# Design review: a nanobody against a bacterial DUF433 domain-containing protein

Target, a bacterial DUF433 domain-containing protein: MIESRTLEGLISKDPQIHNGRPTIAGTGNTVRAIAIMYKQGLTPEEITVELPLSLAQVYAALTYYHLNTDEIEADIRRDSEAELKEKYGRSING

Starting nanobody, numbered sequentially along the chain: EVQLVESGGGVVQPGGSLRLSCAASGFALSRAIMYWYRQAAGIERELIASINFLGKTNYVDSVKGRFTISRDNSENTMYLQMNSLRAEDTGLYYCTAIYFIREGSSTDIATYWGQGTLVTVSS

The predicted pose of the binder on its target:
């Protein structure tokens, strides 16, 4: 008898991997990287080609992103603001 | 070391054209998503155009049909062709990259900014 696979455990947060950022479990591929590819118009199928991932893994990352959009977007923006301040000594308005 | 260097800004009359360049070093444009932002005085910075690593482009409505983003991977350079310029296009134009960092079996992002190039559309 083959048991159905579940969604539990497809996304993980490990403090030793990308500072605990959400990743696809068993990999270091962050949800935020997948979300950016998606927002730029890549289909889930195209993302599986770019990163050798299953379609299930890609959809799990995108589901996490849509459930936790504020968290992921804040993390992306935090890095952008830090880069601009470090390189040019100013903050990004917005 | 990653650098993005914008050029091509200047003063132009309404209806005129400019071509902005963004030369990248330290990473391959073919592995990045590239953006153009602009910021006018007293206004929040605005994303105006993007091109992904598959060559798909997106534009905000205010520049559609007037601006064309493109890139040349062999020259590692992105361009913004700006036609039919208007006074409201005046501002500091930044190129930006989201570069995917691959280390072993992991992928994350880094975001890089250029210093900006000034475009002034004056009557």
């Amino acid at each position: 008898m083959i048991e159905s696979r579940t969604l539990e455990g497809l996304i993980s947060k490990d403090p030793q991997i990308h500072n605990g950022r959400p990743t696809i479990a068993g990999t270091g591929n962050t949800v935020r990287a997948i979300a950016i590819m998606y927002k730029q118009g890549l289909t889930p199928e195209e993302i599986t080609v770019e990163l050798p991932l299953s379609l299930a893994q890609v959809y799990a990352a995108l589901t996490y992103y849509h459930l936790n959009t504020d968290e992921i977007e804040a993390d992306i923006r935090r890095d952008s603001e830090a880069e601009l301040k470090e390189k040019y000594g100013r903050s990004i308005n917005g | 070391e990653v650098q993005l260097v914008e050029s091509g800004g200047g003063v132009v009359q309404p209806g005129g054209s400019l071509r902005l360049s963004c030369a990248a070093s330290g990473f391959a444009l073919s592995r990045a998503i590239m953006y153009w932002y602009r910021q006018a005085a007293g206004i929040e910075r605005e994303l105006i155009a993007s091109i992904n690593f598959l060559g798909k482009t997106n534009y905000v409505d205010s520049v559609k049909g007037r601006f064309t983003i493109s890139r040349d991977n062999s020259e590692n350079t992105m361009y913004l062709q700006m036609n039919s310029l208007r006074a409201e296009d005046t501002g500091l134009y930044y190129c930006t990259a989201i570069y995917f960092i691959r280390e072993g079996s992991s992928t994350d992002i880094a975001t890089y900014w250029g210093q900006g190039t000034l475009v002034t559309v004056s009557s």

All structures and binding outcomes here are predictions from modeling the interface, not measurements.

## Step 1: Ser105 to Asp

Mutating Ser105 to Asp in the binder's CDR3 increased predicted affinity. The serine had only grazed the target loop at Thr27, Gly28 and Asn29. The aspartate rested against Thr27 and used its backbone to hydrogen bond with Gly28 and Asn29. Because these bonds came from the main chain, the benefit may have reflected a better seated loop more than the new charge.

Elsewhere, binder Arg31 gained a salt bridge to target Glu50, and binder Phe100 reached target Ile36. This variant became the template, the design on which further mutations were made.

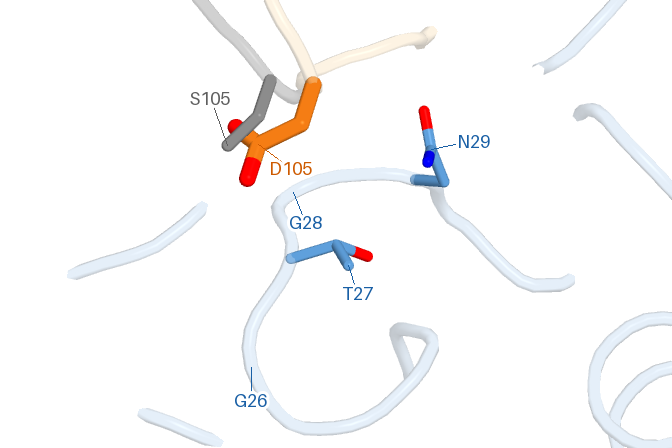
Binder Ser105 to Asp beside target Thr27, Gly28 and Asn29, with the old side chain gray, the new one orange and target residues blue. Here and below, any dashes link polar atoms that lie close in one sampled model; only those that persist from model to model count as bonds in the text.

## Step 2: Asp105 to Ser, Asp108 to Leu

Returning Asp105 to Ser while mutating Asp108 to Leu, both in CDR3, sharply decreased predicted affinity. The variant could not be placed reliably on the target. In the template, Asp108 lay against target His18, hydrogen bonded to Thr30 and formed a salt bridge with Arg32. Leucine can make neither polar interaction, which probably compounded the cost of undoing step 1. The template was kept.

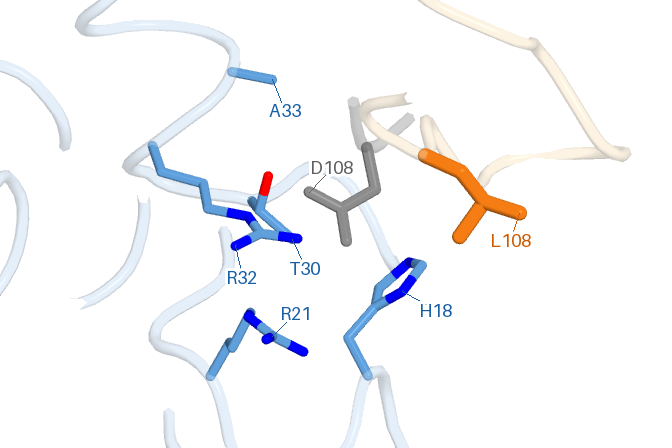
Binder Asp108 to Leu, overlaid on the template's pose, near target His18, Thr30 and Arg32.

## Step 3: Ser50 to Arg, Ile109 to Asp

Predicted affinity decreased greatly with Ser50 to Arg in CDR2 and Ile109 to Asp in CDR3. No dependable bound arrangement emerged, leaving only the old contacts as a guide. Ser50 had hydrogen bonded to target Gln40, and Ile109 had nestled among target Arg32, Ala33, Ile36 and Ile76. Arginine may have been too large for the first site, while aspartate would bring a charge into the largely nonpolar second one. Either could explain the loss, and both were dropped.

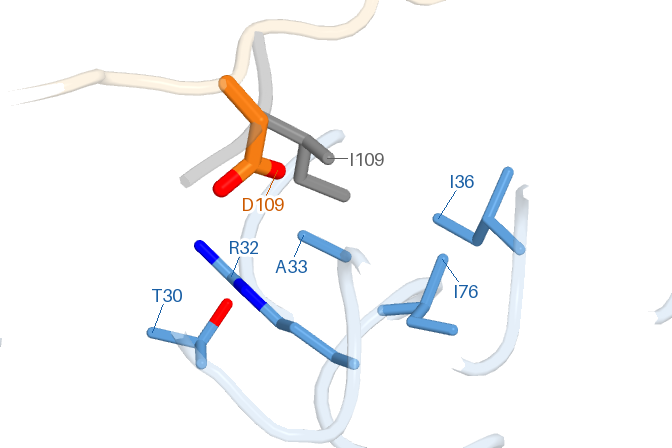
Binder Ile109 to Asp, overlaid on the template's pose, among target Arg32, Ala33, Ile36 and Ile76.

## Step 4: Ile33 to Val

Shortening Ile33 to Val in CDR1 left predicted affinity about the same. Both side chains leaned on target Gln40, so isoleucine's extra carbon appeared to contribute little. The template retained Ile33.

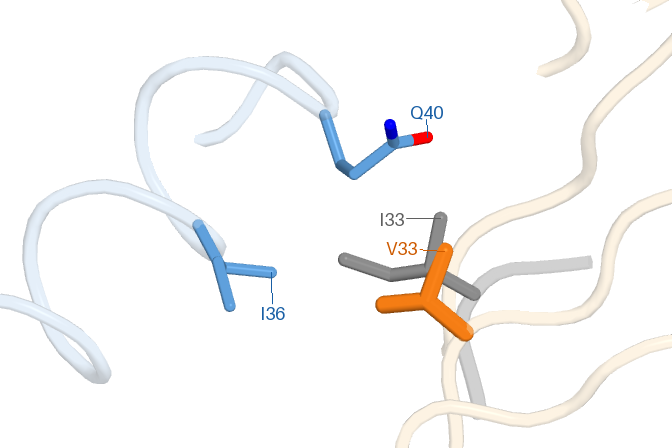
Binder Ile33 to Val next to target Ile36 and Gln40.

## Step 5: Lys56 to Arg, Ile109 to Val

Together, Lys56 to Arg in CDR2 and Ile109 to Val in CDR3 increased predicted affinity. Arginine preserved the lysine's hydrogen bond to the backbone of target Gly41 and added a salt bridge with Glu46, which binder Leu54 now also touched. Its broad guanidinium group is well suited to serving two partners at once.

Val109 stayed against target Arg32, Ala33 and Ile36, losing Ile76 but gaining a hydrogen bond from its own backbone to Arg32. The new salt bridge was a plausible source of the gain, although neither mutation was tested alone. Both entered the template.

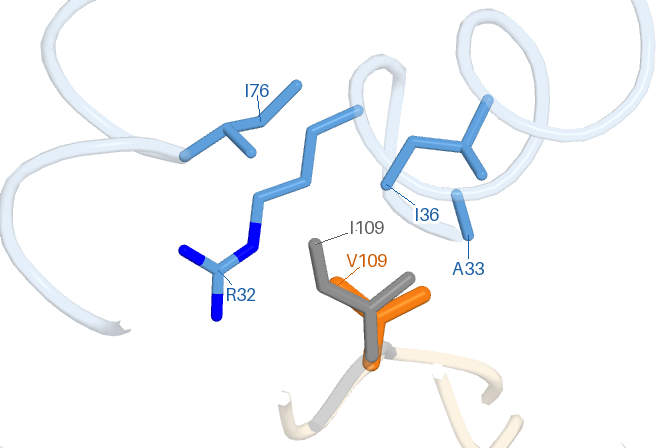
Binder Ile109 to Val among target Arg32, Ala33, Ile36 and Ile76.

## Step 6: Phe53 to Ser, Arg56 to Asn

A large decrease in predicted affinity followed the CDR2 mutations Phe53 to Ser and Arg56 to Asn. Modeling gave no trustworthy complex. Phe53 had covered target Met37, Leu42 and Glu50, while Arg56 had engaged target Gly41 and Glu46. Serine offers little nonpolar surface, and asparagine is short and uncharged, so the pair probably removed both hydrophobic packing and a salt bridge. Neither was carried forward.

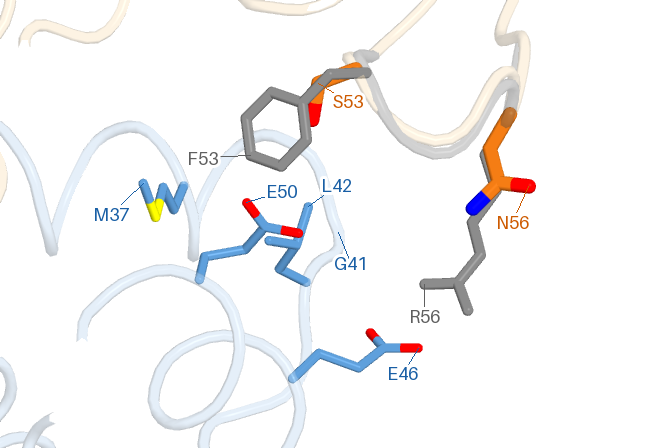
Binder Phe53 to Ser and Arg56 to Asn, overlaid on the template's pose, with target Met37, Gly41, Leu42, Glu46 and Glu50.

## Step 7: Arg31 to Asn, Val109 to Ile

Predicted affinity increased when Arg31 to Asn in CDR1 accompanied Val109 to Ile in CDR3. By this stage Arg31 had no persistent contact with the target, and asparagine made none either. Ile109 touched the same target residues as valine, Arg32, Ala33 and Ile36, without the backbone hydrogen bond. These contacts did not explain the improvement. Both mutations were adopted.

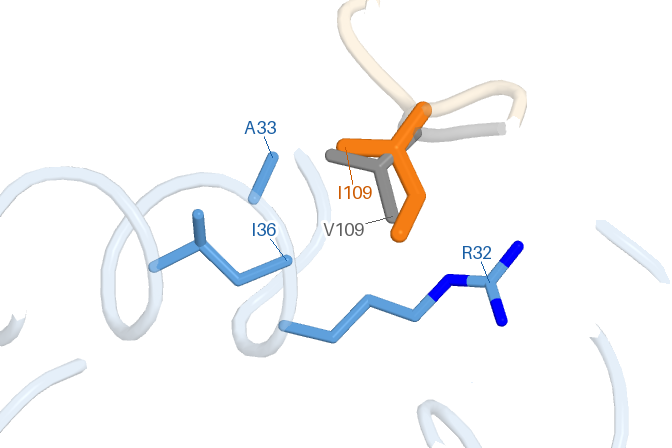
Binder Val109 to Ile beside target Arg32, Ala33 and Ile36.

## Step 8: Ile33 to Val, Phe53 to Ile, Tyr99 to Asn

One mutation in each CDR, Ile33 to Val, Phe53 to Ile and Tyr99 to Asn, jointly increased predicted affinity. Val33 still lay against target Gln40. Ile53 held on to target Leu42 and Glu50 but no longer reached Met37, and binder position 99 had no lasting contact before or after.

No new contact accounted for the gain. Val33 alone had been neutral in step 4, which hinted at the other two mutations without separating them. Position 53 evidently did not need an aromatic ring. All three joined the template.

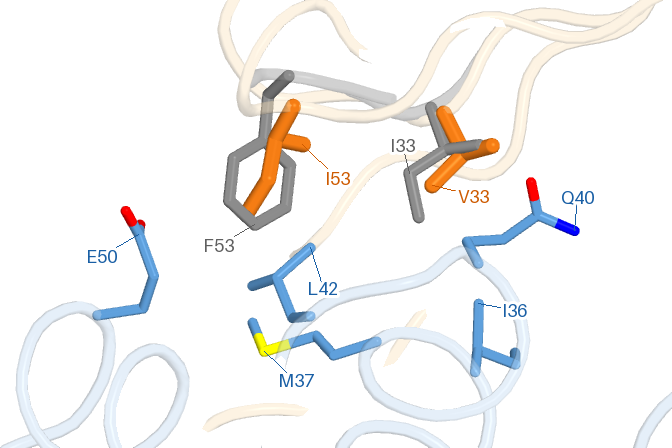
Binder Phe53 to Ile and Ile33 to Val with target Met37, Gln40, Leu42 and Glu50.

## Step 9: Thr107 to Ser, Ile109 to Gln

In CDR3, Thr107 to Ser with Ile109 to Gln caused a steep decrease in predicted affinity. The variant's position on the target was uncertain. Thr107 had made a network of hydrogen bonds with target Gly28, Asn29 and Thr30 while touching Asn29 and Leu51. Serine keeps the hydroxyl but lacks the methyl group that may have steadied this arrangement.

Glutamine, meanwhile, put a polar amide where the template's Ile109 met target Arg32, Ala33, Ile36 and Ile76. As in step 3, a polar residue at 109 was a likely but unproven cause. The template stood.

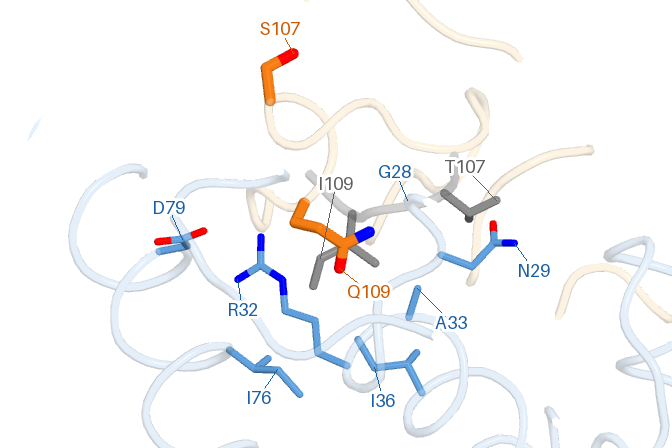
Binder Ile109 to Gln and Thr107 to Ser, overlaid on the template's pose, near target Gly28, Asn29, Arg32, Ile36 and Ile76.

## Step 10: Ser106 to Tyr, Asp108 to Thr

Combining Ser106 to Tyr and Asp108 to Thr in CDR3 greatly decreased predicted affinity. Ser106 had hydrogen bonded to target His18 and the backbone of Gly28, whereas tyrosine merely rested against them. Thr108 lost the bond to target Thr30 and the salt bridge with Arg32, and only brushed His18.

Between the two, binder Thr107 gained a backbone bond to target His18 but lost part of its hold on Asn29 and Thr30. This suggested that the three binder residues worked as a unit. Both mutations were discarded.

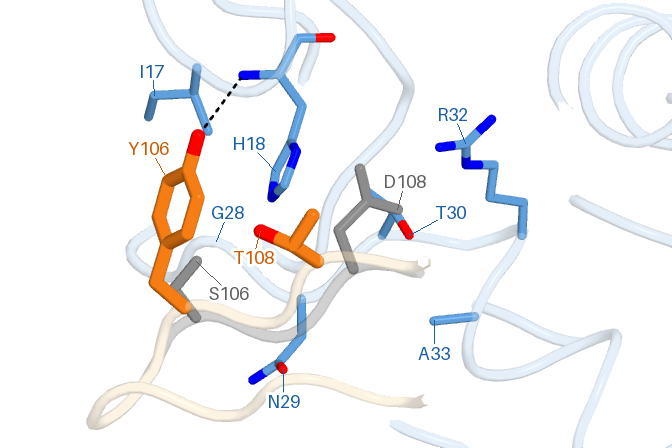
Binder Ser106 to Tyr and Asp108 to Thr with target His18, Gly28, Asn29, Thr30 and Arg32.

## Step 11: Tyr35 to Lys, Asn52 to Asp

With Tyr35 to Lys in CDR1 and Asn52 to Asp in CDR2, predicted affinity decreased. Both original residues had pressed against target Gln40, and Asn52 had also hydrogen bonded to its backbone and touched Leu42. The replacements scarcely reached these partners. Unlike asparagine, a charged aspartate side chain cannot donate a hydrogen bond, which may explain the missing backbone bond.

Binder Ser50 also lost its bond to target Gln40, and a new one from binder Asp108 to target His18 did not make up the difference. The template was unchanged.

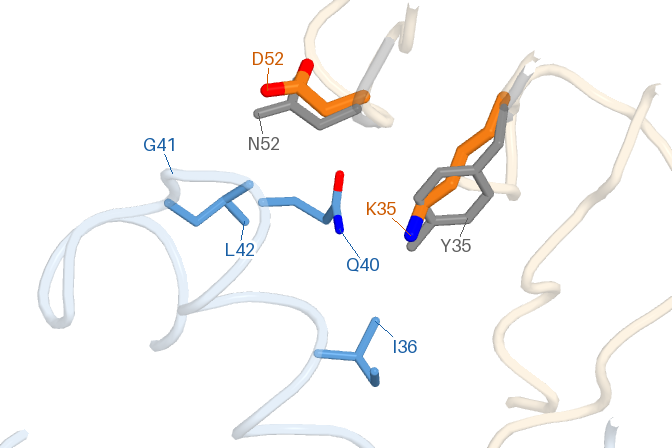
Binder Asn52 to Asp and Tyr35 to Lys around target Gln40, Gly41 and Leu42.

## Step 12: Leu54 to Trp

The single CDR2 mutation Leu54 to Trp decreased predicted affinity by a wide margin. Leucine had fitted against target Leu42 and Glu46, while tryptophan lay on Gln40 and Leu42. Binder Ser50 lost its hydrogen bond to target Gln40, and binder Asn52 and Ile53 both came away from target Leu42. The bulky ring apparently displaced its neighbors, at a cost that a new bond between binder Asp108 and target His18 did not offset. Leu54 stayed.

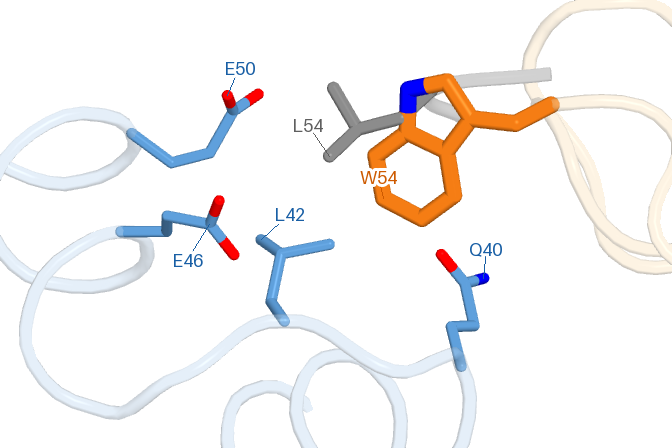
Binder Leu54 to Trp near target Gln40, Leu42 and Glu46.

## Step 13: Ser50 to Asn, Phe100 to Tyr

Ser50 to Asn in CDR2, paired with Phe100 to Tyr in CDR3, brought a large decrease in predicted affinity. Asn50 did not maintain the bond to target Gln40. Phe100 had sat on a nonpolar patch formed by target Ala33, Ile36 and Met37. Tyrosine kept only Met37 of these, touching Gln40 and hydrogen bonding to target Glu50 instead.

The whole binder shifted, picking up contacts that included target Lys39 and Glu81, while binder Tyr35 lost its packing and Asn52 its bond at target Gln40. The added hydroxyl may have favored a more polar site, though Asn50 could also have driven the move. Neither was retained.

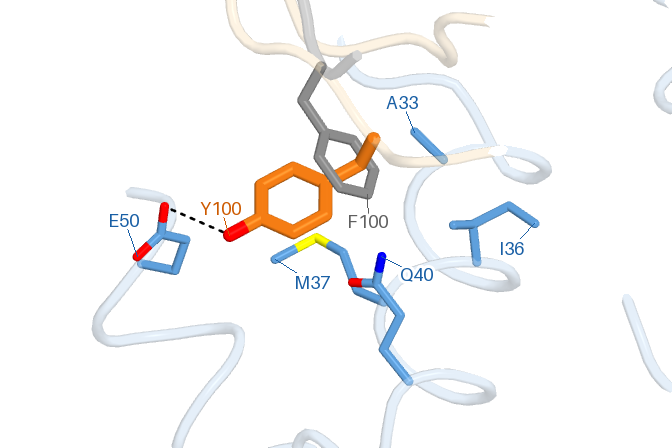
Binder Phe100 to Tyr with target Ala33, Ile36, Met37, Gln40 and Glu50.

## Step 14: Ser50 to Trp, Asp108 to Thr

Predicted affinity decreased sharply on mutating Ser50 to Trp in CDR2 and Asp108 to Thr in CDR3. Tryptophan touched target Gln40 without hydrogen bonding to it, although binder Tyr35 gained such a bond. Thr108 kept contact with target His18 but lost Thr30 and Arg32, and binder Ile109 parted from target Ile76. The missing salt bridge echoed step 10, but again a second mutation could have shared the blame. The template remained as it was.

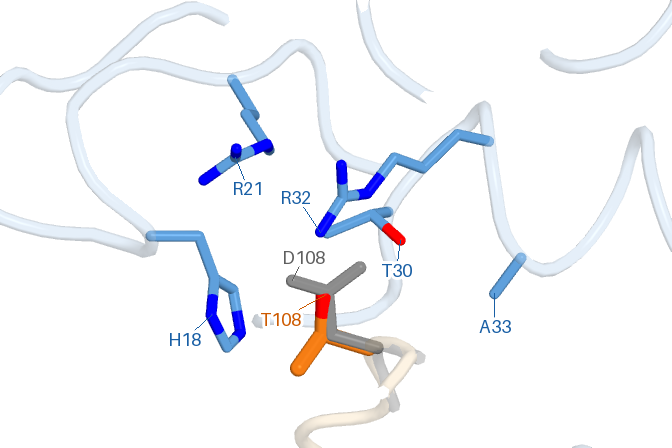
Binder Asp108 to Thr near target His18, Thr30 and Arg32.

## Step 15: Asp105 to Glu

Lengthening Asp105 to Glu in CDR3 made no appreciable difference to predicted affinity. Glutamate kept the main-chain hydrogen bond with target Gly28 while giving up the contacts with Thr27 and Asn29. The Gly28 bond or the negative charge, both absent with serine, may therefore have been what mattered in step 1. Asp105 remained in the template.

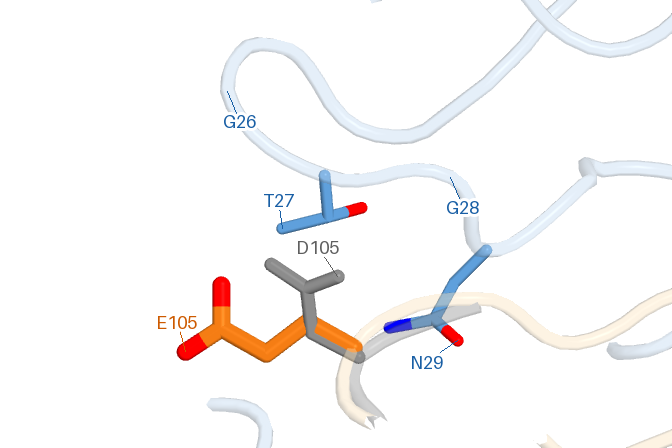
Binder Asp105 to Glu beside target Thr27, Gly28 and Asn29.

## Step 16: Tyr35 to Arg, Ser106 to Arg, Ile109 to Leu

Tyr35 to Arg in CDR1, with Ser106 to Arg and Ile109 to Leu in CDR3, decreased predicted affinity. Arg35 hardly met target Gln40, and binder Ser50 lost its bond there. Arg106 bonded to target His18 through its backbone but lacked serine's bond to Gly28. Leu109 gained a backbone bond to target Arg32 yet lost Ala33 and Ile76, perhaps because its branching fitted less well.

Nearby, binder Asp105 gained a main-chain bond with target Asn29, while binder Thr107 loosened at Gly28 and Asn29. The loss could not be assigned to one mutation, and none was kept.

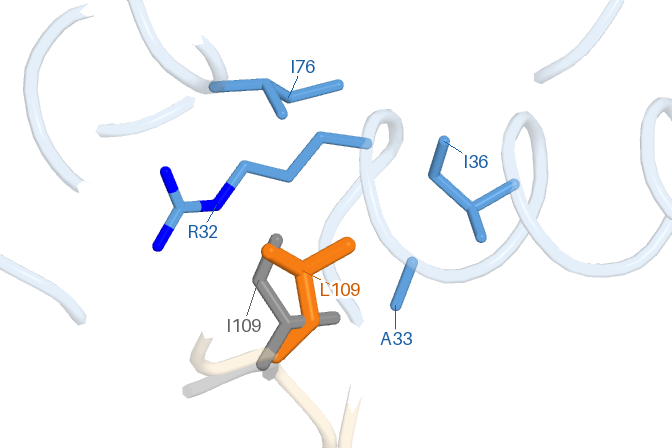
Binder Ile109 to Leu among target Arg32, Ala33, Ile36 and Ile76.

## The resulting design

The best design was the template from step 8, with a predicted affinity far above that of the start and a confidently modeled interface. It carried Arg31 to Asn, Ile33 to Val, Phe53 to Ile, Lys56 to Arg, Tyr99 to Asn and Ser105 to Asp.

Its sequence: EVQLVESGGGVVQPGGSLRLSCAASGFALSNAVMYWYRQAAGIERELIASINILGRTNYVDSVKGRFTISRDNSENTMYLQMNSLRAEDTGLYYCTAINFIREGDSTDIATYWGQGTLVTVSS

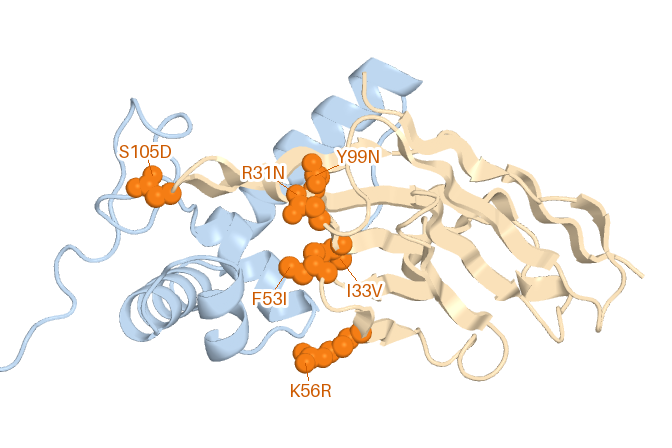
The whole complex, with the target pale blue, the binder pale orange and side chains that differ from the start as orange spheres.

## What this target wants from a binder

The predictions favored a CDR3 that hydrogen bonded along the target's Thr27 to Thr30 loop, with an acidic residue at binder position 105, serine at 106, threonine at 107 and aspartate at 108 to pair with target Arg32. On the helix bearing target Ala33, Ile36 and Met37, they favored nonpolar binder residues: Phe100 and a beta-branched side chain at 109, preferably isoleucine.

Around target Gln40 and Leu42, the preferred binder had valine or isoleucine at 33, Tyr35, the small hydrogen-bonding Ser50 and Asn52, and moderately sized hydrophobic residues at 53 and 54, with Arg56 reaching target Glu46. Framework residues Tyr94, Trp113 and Gln115 contacted the target's C-terminal region but were never varied.

The predictions argued most directly against tryptophan at binder position 54. They also disfavored larger residues at 50 and 106, positive charge at 35, polar replacements at 53, 100 and 109, and the loss of Asn52, Thr107 or Asp108, though each of these was tested only alongside other mutations.